# Fitting an antibody Fv to the copper chaperone CopZ

The starting design was an antibody Fv modeled against the copper chaperone CopZ from Desulfuribacillus, with loops from both chains gathered around the beginning of a target helix.

Target sequence: MDTNTIKVEGMSCGHCKMSIESALTSLEGVNSAVVNLSNKTVEITFNKNVVNLDKIKEVVEDQGFDVYL

Starting design: VH: EVQLLESGGGVVQPGGSLRLSCAASGFTFKFSEMNWVRQAPGRGLEWVSAIYNGGRNTYYADSVKGRFTISRDNSKNTLYLQMNSLRAEDTAVYYCAKYGVTELEDGTYVYEDYWGQGTLVTVSS VL: DIVMTQSPLSLPVTPGEPASISCRSSQSLVDNNGDTFLDWYLQKPGQSPQLLIYLVSNRASGVPDRFSGSGSGTDFTLKISRVEAEDVGVYYCMQDLQMPLTFGQGTRLEIK

Co-folded model of the target and the binder:
Amino acid sequence: MDTNTIKVEGMSCGHCKMSIESALTSLEGVNSAVVNLSNKTVEITFNKNVVNLDKIKEVVEDQGFDVYL
Amino acid sequence: EVQLLESGGGVVQPGGSLRLSCAASGFTFKFSEMNWVRQAPGRGLEWVSAIYNGGRNTYYADSVKGRFTISRDNSKNTLYLQMNSLRAEDTAVYYCAKYGVTELEDGTYVYEDYWGQGTLVTVSS
Amino acid sequence: DIVMTQSPLSLPVTPGEPASISCRSSQSLVDNNGDTFLDWYLQKPGQSPQLLIYLVSNRASGVPDRFSGSGSGTDFTLKISRVEAEDVGVYYCMQDLQMPLTFGQGTRLEIK
Repeated sequence: MDTNTIKVEGMSCGHCKMSIESALTSLEGVNSAVVNLSNKTVEITFNKNVVNLDKIKEVVEDQGFDVYL
Repeated sequence: EVQLLESGGGVVQPGGSLRLSCAASGFTFKFSEMNWVRQAPGRGLEWVSAIYNGGRNTYYADSVKGRFTISRDNSKNTLYLQMNSLRAEDTAVYYCAKYGVTELEDGTYVYEDYWGQGTLVTVSS
Repeated sequence: DIVMTQSPLSLPVTPGEPASISCRSSQSLVDNNGDTFLDWYLQKPGQSPQLLIYLVSNRASGVPDRFSGSGSGTDFTLKISRVEAEDVGVYYCMQDLQMPLTFGQGTRLEIK
């Protein structure tokens, strides 16, 4: 399991946080996802043999936010 | 200083259309989810619609779904609400609003909301 | 949809006395990480709403410390320790956990 923190712009409030966390935890290989609204970050714990950061970025961007790796 | 300034309200007959605009300044608009909230005369607040950064993800209250379309132009820092098939119950002051964590022009983050002054939409039967 | 229910809907208060407003949600406002997404707004006569309290208990910038928020889960309270004439207006709770965003009916605070 790898843990990475990624920068995500546009996360303002609770429904944004829920949207991102739900989408990421539904993705196979993701163990946990925690949004920090104050820092504009998401901390993801994932199985690198199943999913990679490019896929994680794609999932977050589909929710309407901007990811910086 | 953050500013939100609504325009486009007016009087319209049932079944008519109006387009509202909200000019934004003082914060990083392109990284901000934006909302429309309305308040009928003498009544409480009702959330109407929201739109995320790139404009692709949009959300509507059931009462307006299919009739209203929210959109944004990030190059002009402007939020829109296209209102079609208007009904008497759509009569309200419409506010443009930004909630939660906001990136100001200097790059700092604050937890503050911002509301415009509102624009009145009257649908006379 | 999360229904937000306020009480009382009308609150006449003598200046200098405390006031308390209740807000209940039809389901928990706590997310998977323990954060609670309940905000309070004041709409003064003739003005747009303004944020008073965010995330249950944090005062917004410029809000006097006589305002305080508390609660958990589904049951929340806004308190004003000593009401002043400038506190007149309609108070709303709002949940920001999920779409659609929903407000309480409003509590009209008046000086009697």

The structures here were modeled rather than measured, so read every effect on binding as a prediction. Numbering is sequential along each chain and follows no antibody scheme.

Target H15 sat in the middle, hydrogen-bonded to heavy-chain E33 and Y52 and light-chain D96. On one side, the heavy chain reached target E9, K40 and the stretch from D62 to D66. On the other, the light chain covered target G14, K17 and M18. Each new design was built on, and compared with, the best one so far, called the parent.

## The helix face around target M18

Heavy-chain G54→L + light-chain L97→W scored below the parent. The leucine lay against target G64, F65 and D66, while the tryptophan kept target M18 and added G14. However, hydrogen bonds from heavy-chain N53 to the target E9 backbone and from light-chain D96 to target H15 disappeared, suggesting that the added bulk disturbed the fit.

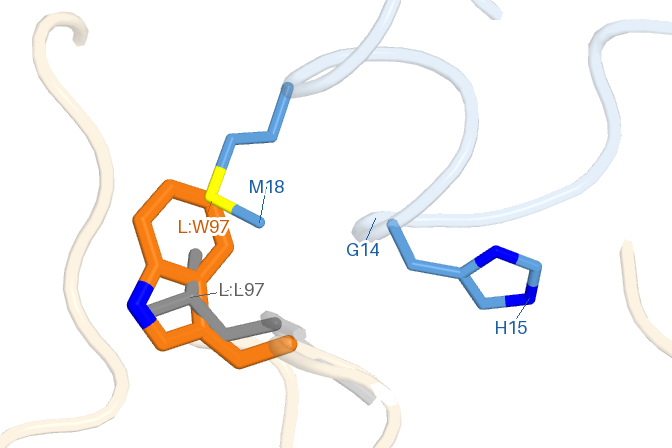
Light-chain L97→W, with the old side chain in gray, the new one in orange, and target G14, H15 and M18 in blue. Only one of the repeated predictions is pictured each time, with dashes for its possible hydrogen bonds; the text follows the consensus of the predictions, so the two can differ.

With heavy-chain Y99→F + light-chain D31→G, computed binding went up, and this design became the parent. The aspartate had formed a salt bridge with target K17 but sat near the similarly charged E21. Glycine removed both interactions, and neighboring light-chain N32 now met target M18 and hydrogen-bonded to E21. The phenylalanine remained peripheral. Relief of repulsion is plausible, though the design did not separate the changes.

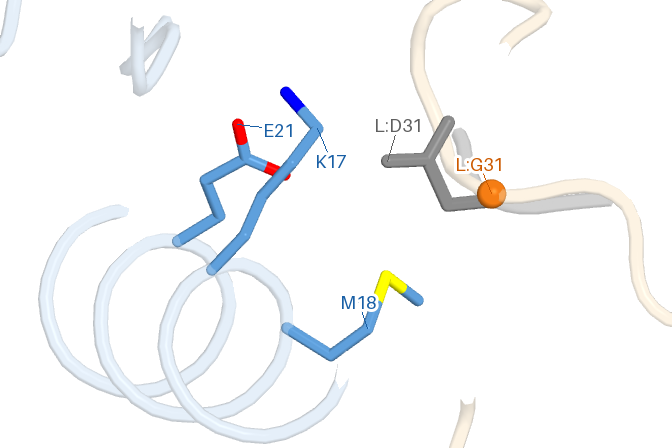
Light-chain D31→G beside target K17, M18 and E21.

## The pocket around target H15

Heavy-chain Y52→H + light-chain F37→L ranked far lower. Histidine found a hydrogen bond to the target Q63 backbone but lost the tyrosine's bond to H15 and its contact with C16. Leucine exchanged target K17 for M18. Heavy-chain F31 also lost target D66 and Y68, so the disturbance extended beyond the changed positions.

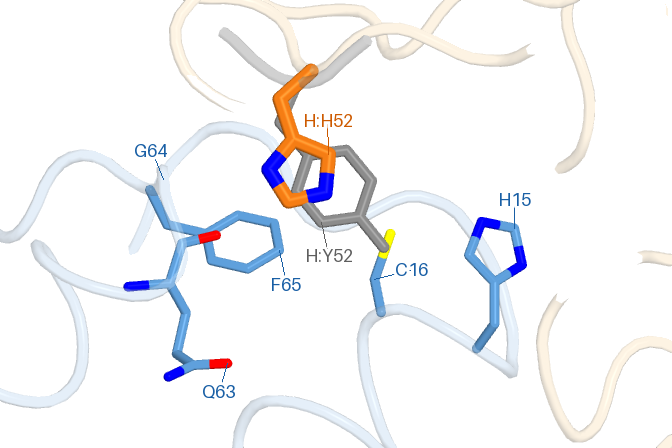
Heavy-chain Y52→H among target H15, C16, Q63, G64 and F65.

Heavy-chain F31→L + light-chain D96→N sent computed binding sharply down. Leucine retained target E9 but no longer reached D66 or Y68. Asparagine preserved the backbone-to-backbone bonds with target G14 and H15, yet lost those made by the aspartate side chain. A carboxylate generally suits the exposed NH groups at the start of a helix, which may explain part of the drop.

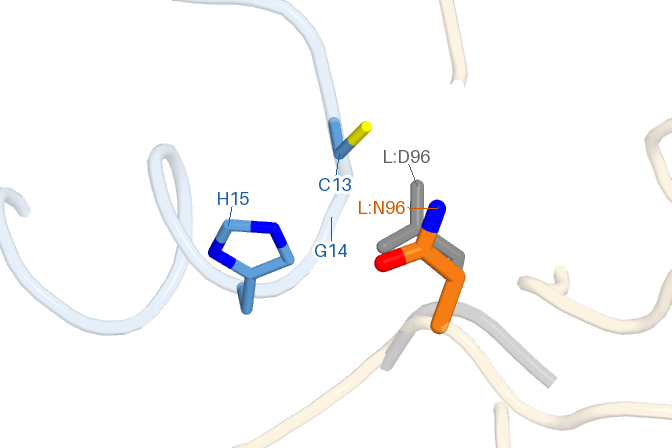
Light-chain D96→N next to target C13, G14 and H15.

Heavy-chain E33→V + light-chain Q98→N scored far below the parent. Valine could not replace the glutamate's hydrogen bond to target H15, and heavy-chain K98 and V101 both lost bonds to target S12. The light-chain position only grazed the target before and after, making the damaged polar network the likelier cause.

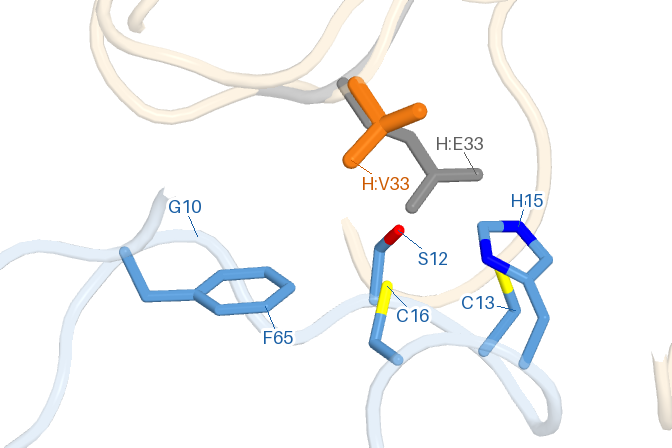
Heavy-chain E33→V near target S12, H15, C16 and F65.

Heavy-chain E33→S + light-chain N33→I ranked lower. Serine, though polar, was apparently too short to bond with target H15, and the same bonds to target S12 disappeared. Isoleucine stayed against target K17 and V34 but gave up the asparagine's hydrogen bond to K17. Either loss could have contributed.

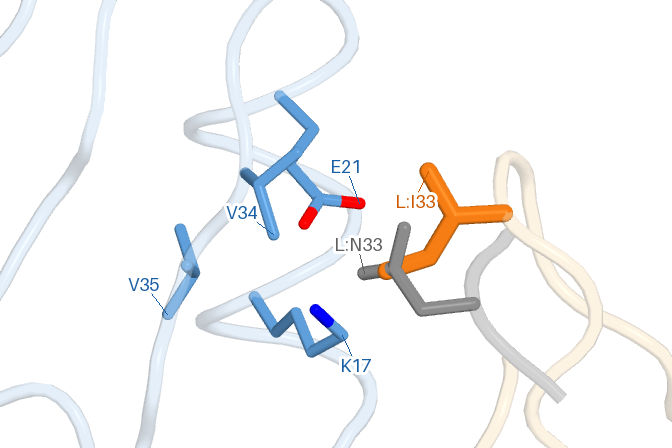
Light-chain N33→I with target K17, E21, V34 and V35.

For heavy-chain Y52→H + light-chain F37→S, computed binding went down steeply. Histidine again traded target H15 for the Q63 backbone, while serine scarcely reached target G14 and left K17 altogether. Both designs carrying this histidine also removed the light-chain phenylalanine, so the cost of each change could not be separated.

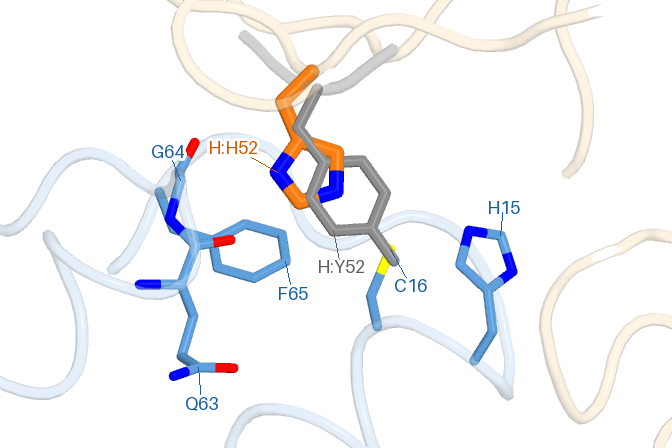
Heavy-chain Y52→H facing target H15, C16 and Q63 through F65.

## The CDR3 loops and the target's strands

Heavy-chain E103→S + light-chain L101→S ranked far below the parent. The changes removed an acid near target E9 and a leucine that had rested against target H15. Losing support for H15 may have outweighed any relief of repulsion, but the design could not be placed reliably on the target, leaving its new contacts unknown.

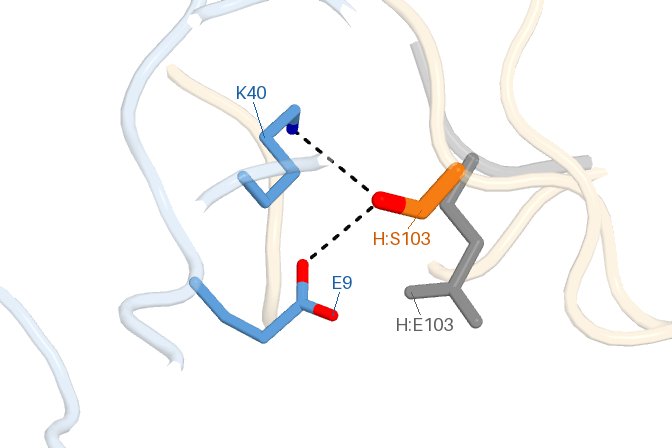
Heavy-chain E103→S near target E9 and K40.

Light-chain F37→P + light-chain D96→K also scored far lower, and gave no trustworthy binding geometry. In the parent, the phenylalanine covered target G14 and K17, and the aspartate bonded to G14 and H15. Proline could have distorted the backbone, while lysine would be expected to suit the partially positive start of a helix poorly.

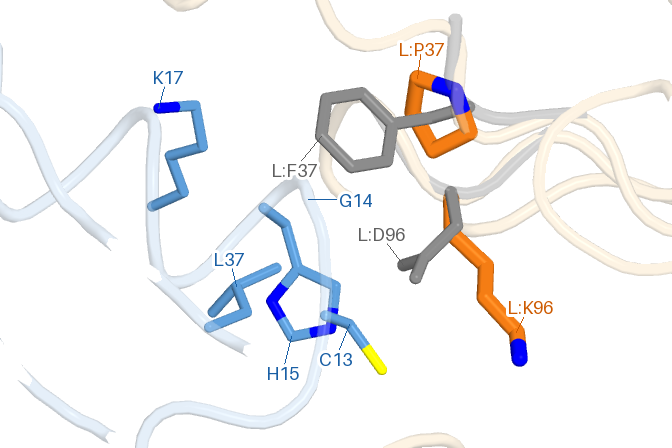
Light-chain F37→P + D96→K, laid onto the parent's pose, with target C13, G14, H15, K17 and L37.

Light-chain L97→I + light-chain M99→Q scored above the parent and was carried forward. Isoleucine still touched target M18, and glutamine still touched target H15. Nearby, close packing against H15 passed from heavy-chain Y52 to heavy-chain E33. A subtle improvement in fit is possible, but these contacts do not clearly explain the gain.

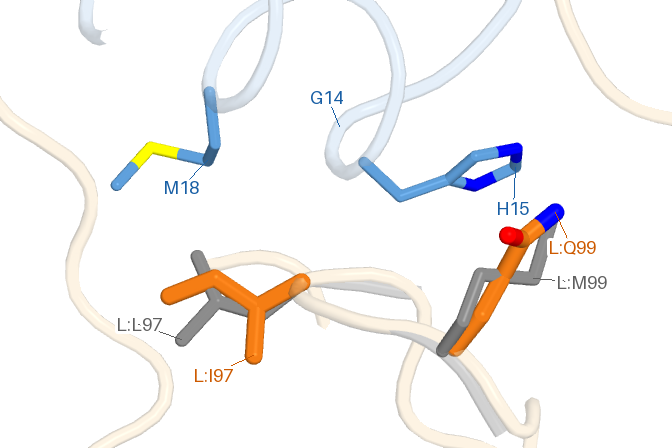
Light-chain L97→I + M99→Q beside target G14, H15 and M18.

Heavy-chain G54→H + heavy-chain Y109→D ranked higher and became the parent. Histidine lay against target D66 and hydrogen-bonded to it, something the earlier leucine side chain could not do. Aspartate surrendered the tyrosine's hydrogen bonds to target K7 and E9 but formed a salt bridge with K40. Heavy-chain E103 also paired with that lysine, and heavy-chain N53 gained a backbone bond to target G64. Better polar matching at either site could account for the result.

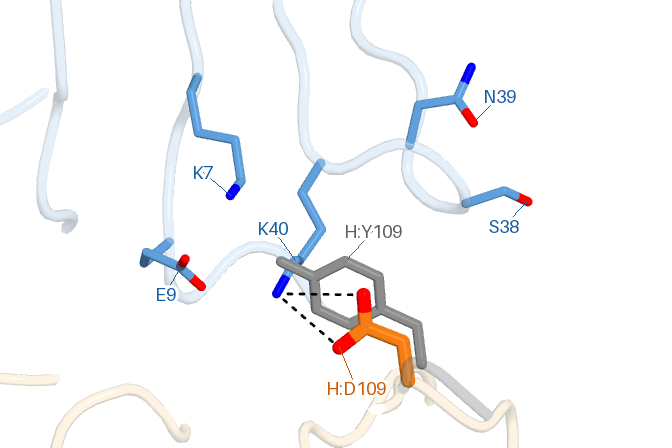
Heavy-chain Y109→D among target K7, E9, S38, N39 and K40.

## The rim and center of the interface

Heavy-chain F31→Y + light-chain L101→M left computed binding about level, and the parent was kept. Tyrosine preserved the ring's contacts with target E9, D66 and Y68 and added a hydrogen bond to Y68. Methionine took over the leucine's place against target H15. The pair seemed tolerated, with no net benefit despite the added bond.

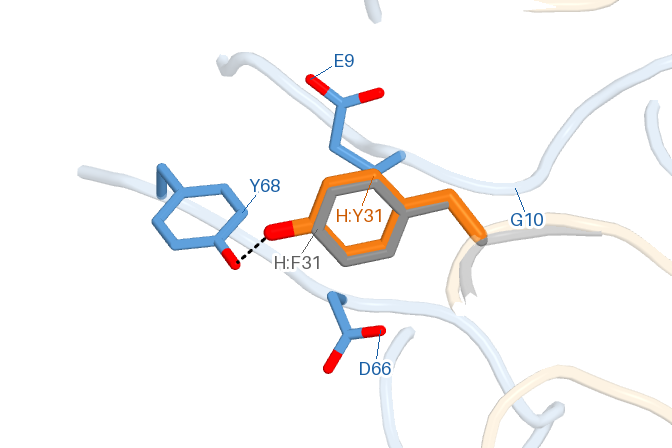
Heavy-chain F31→Y with target E9, G10, D66 and Y68.

With light-chain I97→F + light-chain Q98→Y, computed binding went down. Both rings met target M18, which the isoleucine had already reached, while heavy-chain V101 lost target L37. Together with the earlier tryptophan, this suggested that aromatic bulk at light-chain position 97 was unhelpful, although it was never tested alone.

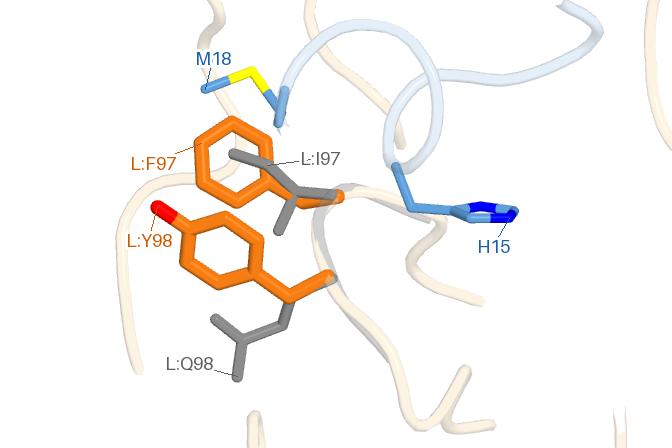
Light-chain I97→F + Q98→Y next to target H15 and M18.

Heavy-chain E33→I + heavy-chain F99→Y scored far below the parent. Isoleucine settled against target C16 and F65 but lost the hydrogen bond to H15, and heavy-chain N53 lost its bonds to target G64 and D66. The restored tyrosine only brushed target S12. Nonpolar contact appeared to be a poor substitute for the glutamate.

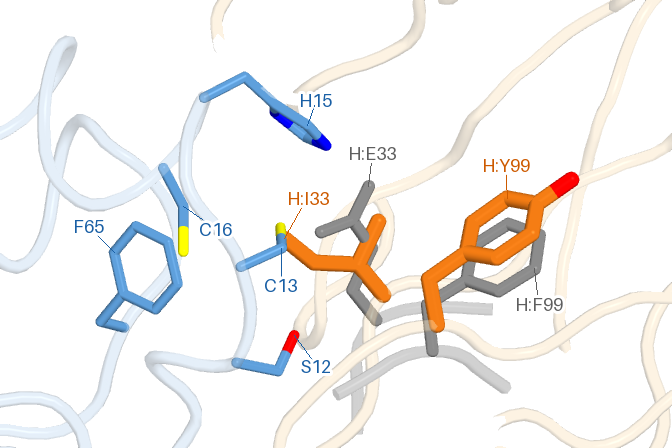
Heavy-chain E33→I + F99→Y near target S12, C13, H15, C16 and F65.

Heavy-chain F31→V + light-chain G31→V ranked much lower. The light-chain valine gained contact with target K17 and M18, but the heavy-chain valine only skimmed target E9 and D66 and missed Y68. As with leucine earlier, a smaller aliphatic side chain seemed unable to span the surface that the ring had covered.

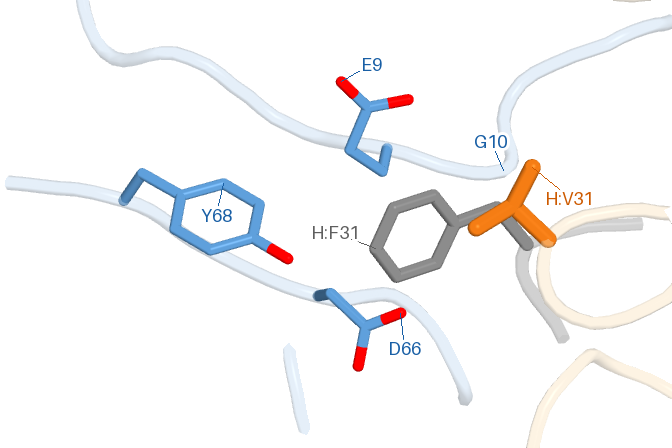
Heavy-chain F31→V facing target E9, G10, D66 and Y68.

Heavy-chain N57→Y + light-chain I97→L brought computed binding far down. Tyrosine kept the bond to the target D62 backbone and spread across D62, Q63 and G64, while leucine retained target M18. However, heavy-chain N53 lost its bonds to the target E9 and G64 backbones, and heavy-chain F31 lost target D66. The larger ring may have displaced its neighbors.

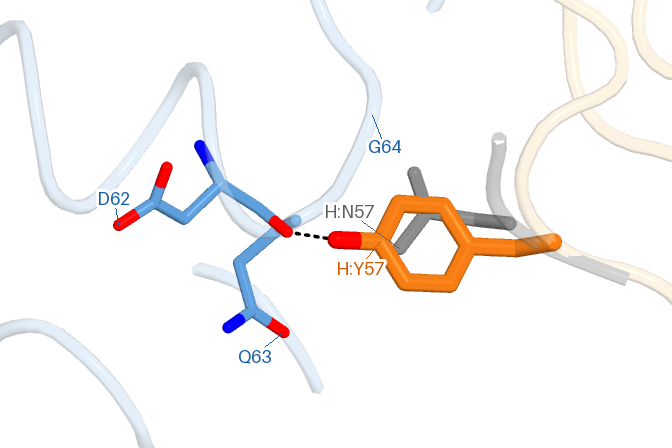
Heavy-chain N57→Y alongside target D62, Q63 and G64.

## The light chain over target G14

Light-chain N33→M + light-chain F37→Q ranked far lower than the parent. Methionine maintained the contact with target V34, whereas glutamine kept target G14 but lost K17. Across the interface, heavy-chain F31 and N53 lost contacts too, hinting that the light-chain phenylalanine helped orient the whole target.

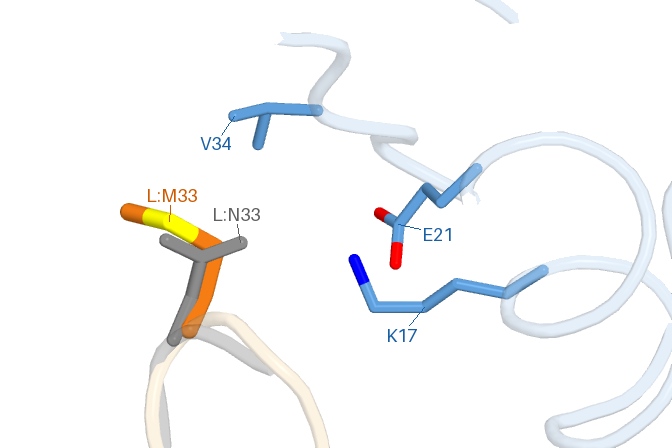
Light-chain N33→M near target K17, E21 and V34.

For light-chain D96→P + light-chain L101→S, computed binding dropped sharply. Proline retained a backbone bond to target H15 but lost the aspartate's side-chain bond to it and the contact with C13. Serine hardly reached target H15, where leucine had fitted closely. Both changes probably loosened the pocket around that histidine.

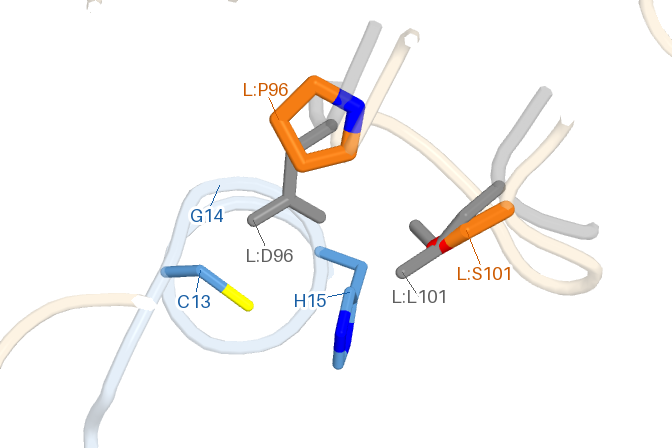
Light-chain D96→P + L101→S around target C13, G14 and H15.

## The whole interface

The best design carried heavy-chain G54→H + Y99→F + Y109→D and light-chain D31→G + L97→I + M99→Q. It ranked far higher than the start, and its interface was predicted with confidence.

Final design: VH: EVQLLESGGGVVQPGGSLRLSCAASGFTFKFSEMNWVRQAPGRGLEWVSAIYNHGRNTYYADSVKGRFTISRDNSKNTLYLQMNSLRAEDTAVYYCAKFGVTELEDGTDVYEDYWGQGTLVTVSS VL: DIVMTQSPLSLPVTPGEPASISCRSSQSLVGNNGDTFLDWYLQKPGQSPQLLIYLVSNRASGVPDRFSGSGSGTDFTLKISRVEAEDVGVYYCMQDIQQPLTFGQGTRLEIK

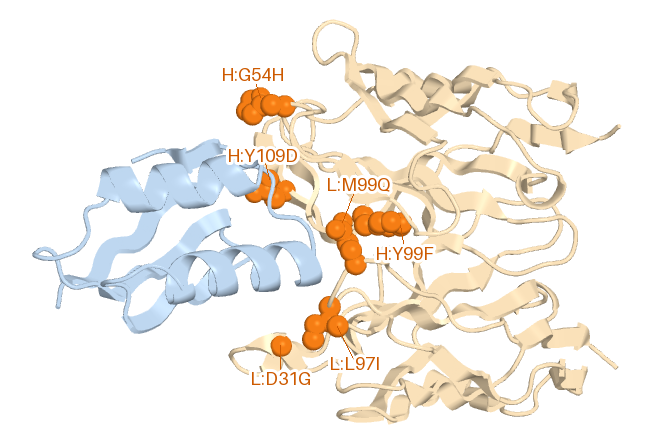
The final complex, with the target in pale blue, the binder in pale orange, and side chains that differ from the start as orange spheres.

The predictions favored a snug, polar pocket for target H15, with hydrogen bonds from heavy-chain E33 and Y52 and light-chain D96, backed by leucine or methionine at light-chain 101. They also favored aromatic rings on either side: phenylalanine or tyrosine at heavy-chain 31, and phenylalanine at light-chain 37. Heavy-chain K98 and V101 held target S12, and heavy-chain N53 linked target E9, G64 and D66, though these binder positions were never varied.

At the edges, the favored design offered acids to target K40, a hydrogen-bonding histidine to D66, a modest aliphatic side chain to M18, and a neutral polar partner to E21. Because changes came in pairs, these individual preferences remain inferences. The predictions argued against removing the acids around target H15, shrinking the flanking rings, or adding aromatic bulk at heavy-chain 57 and light-chain 97, where new contacts came with losses elsewhere.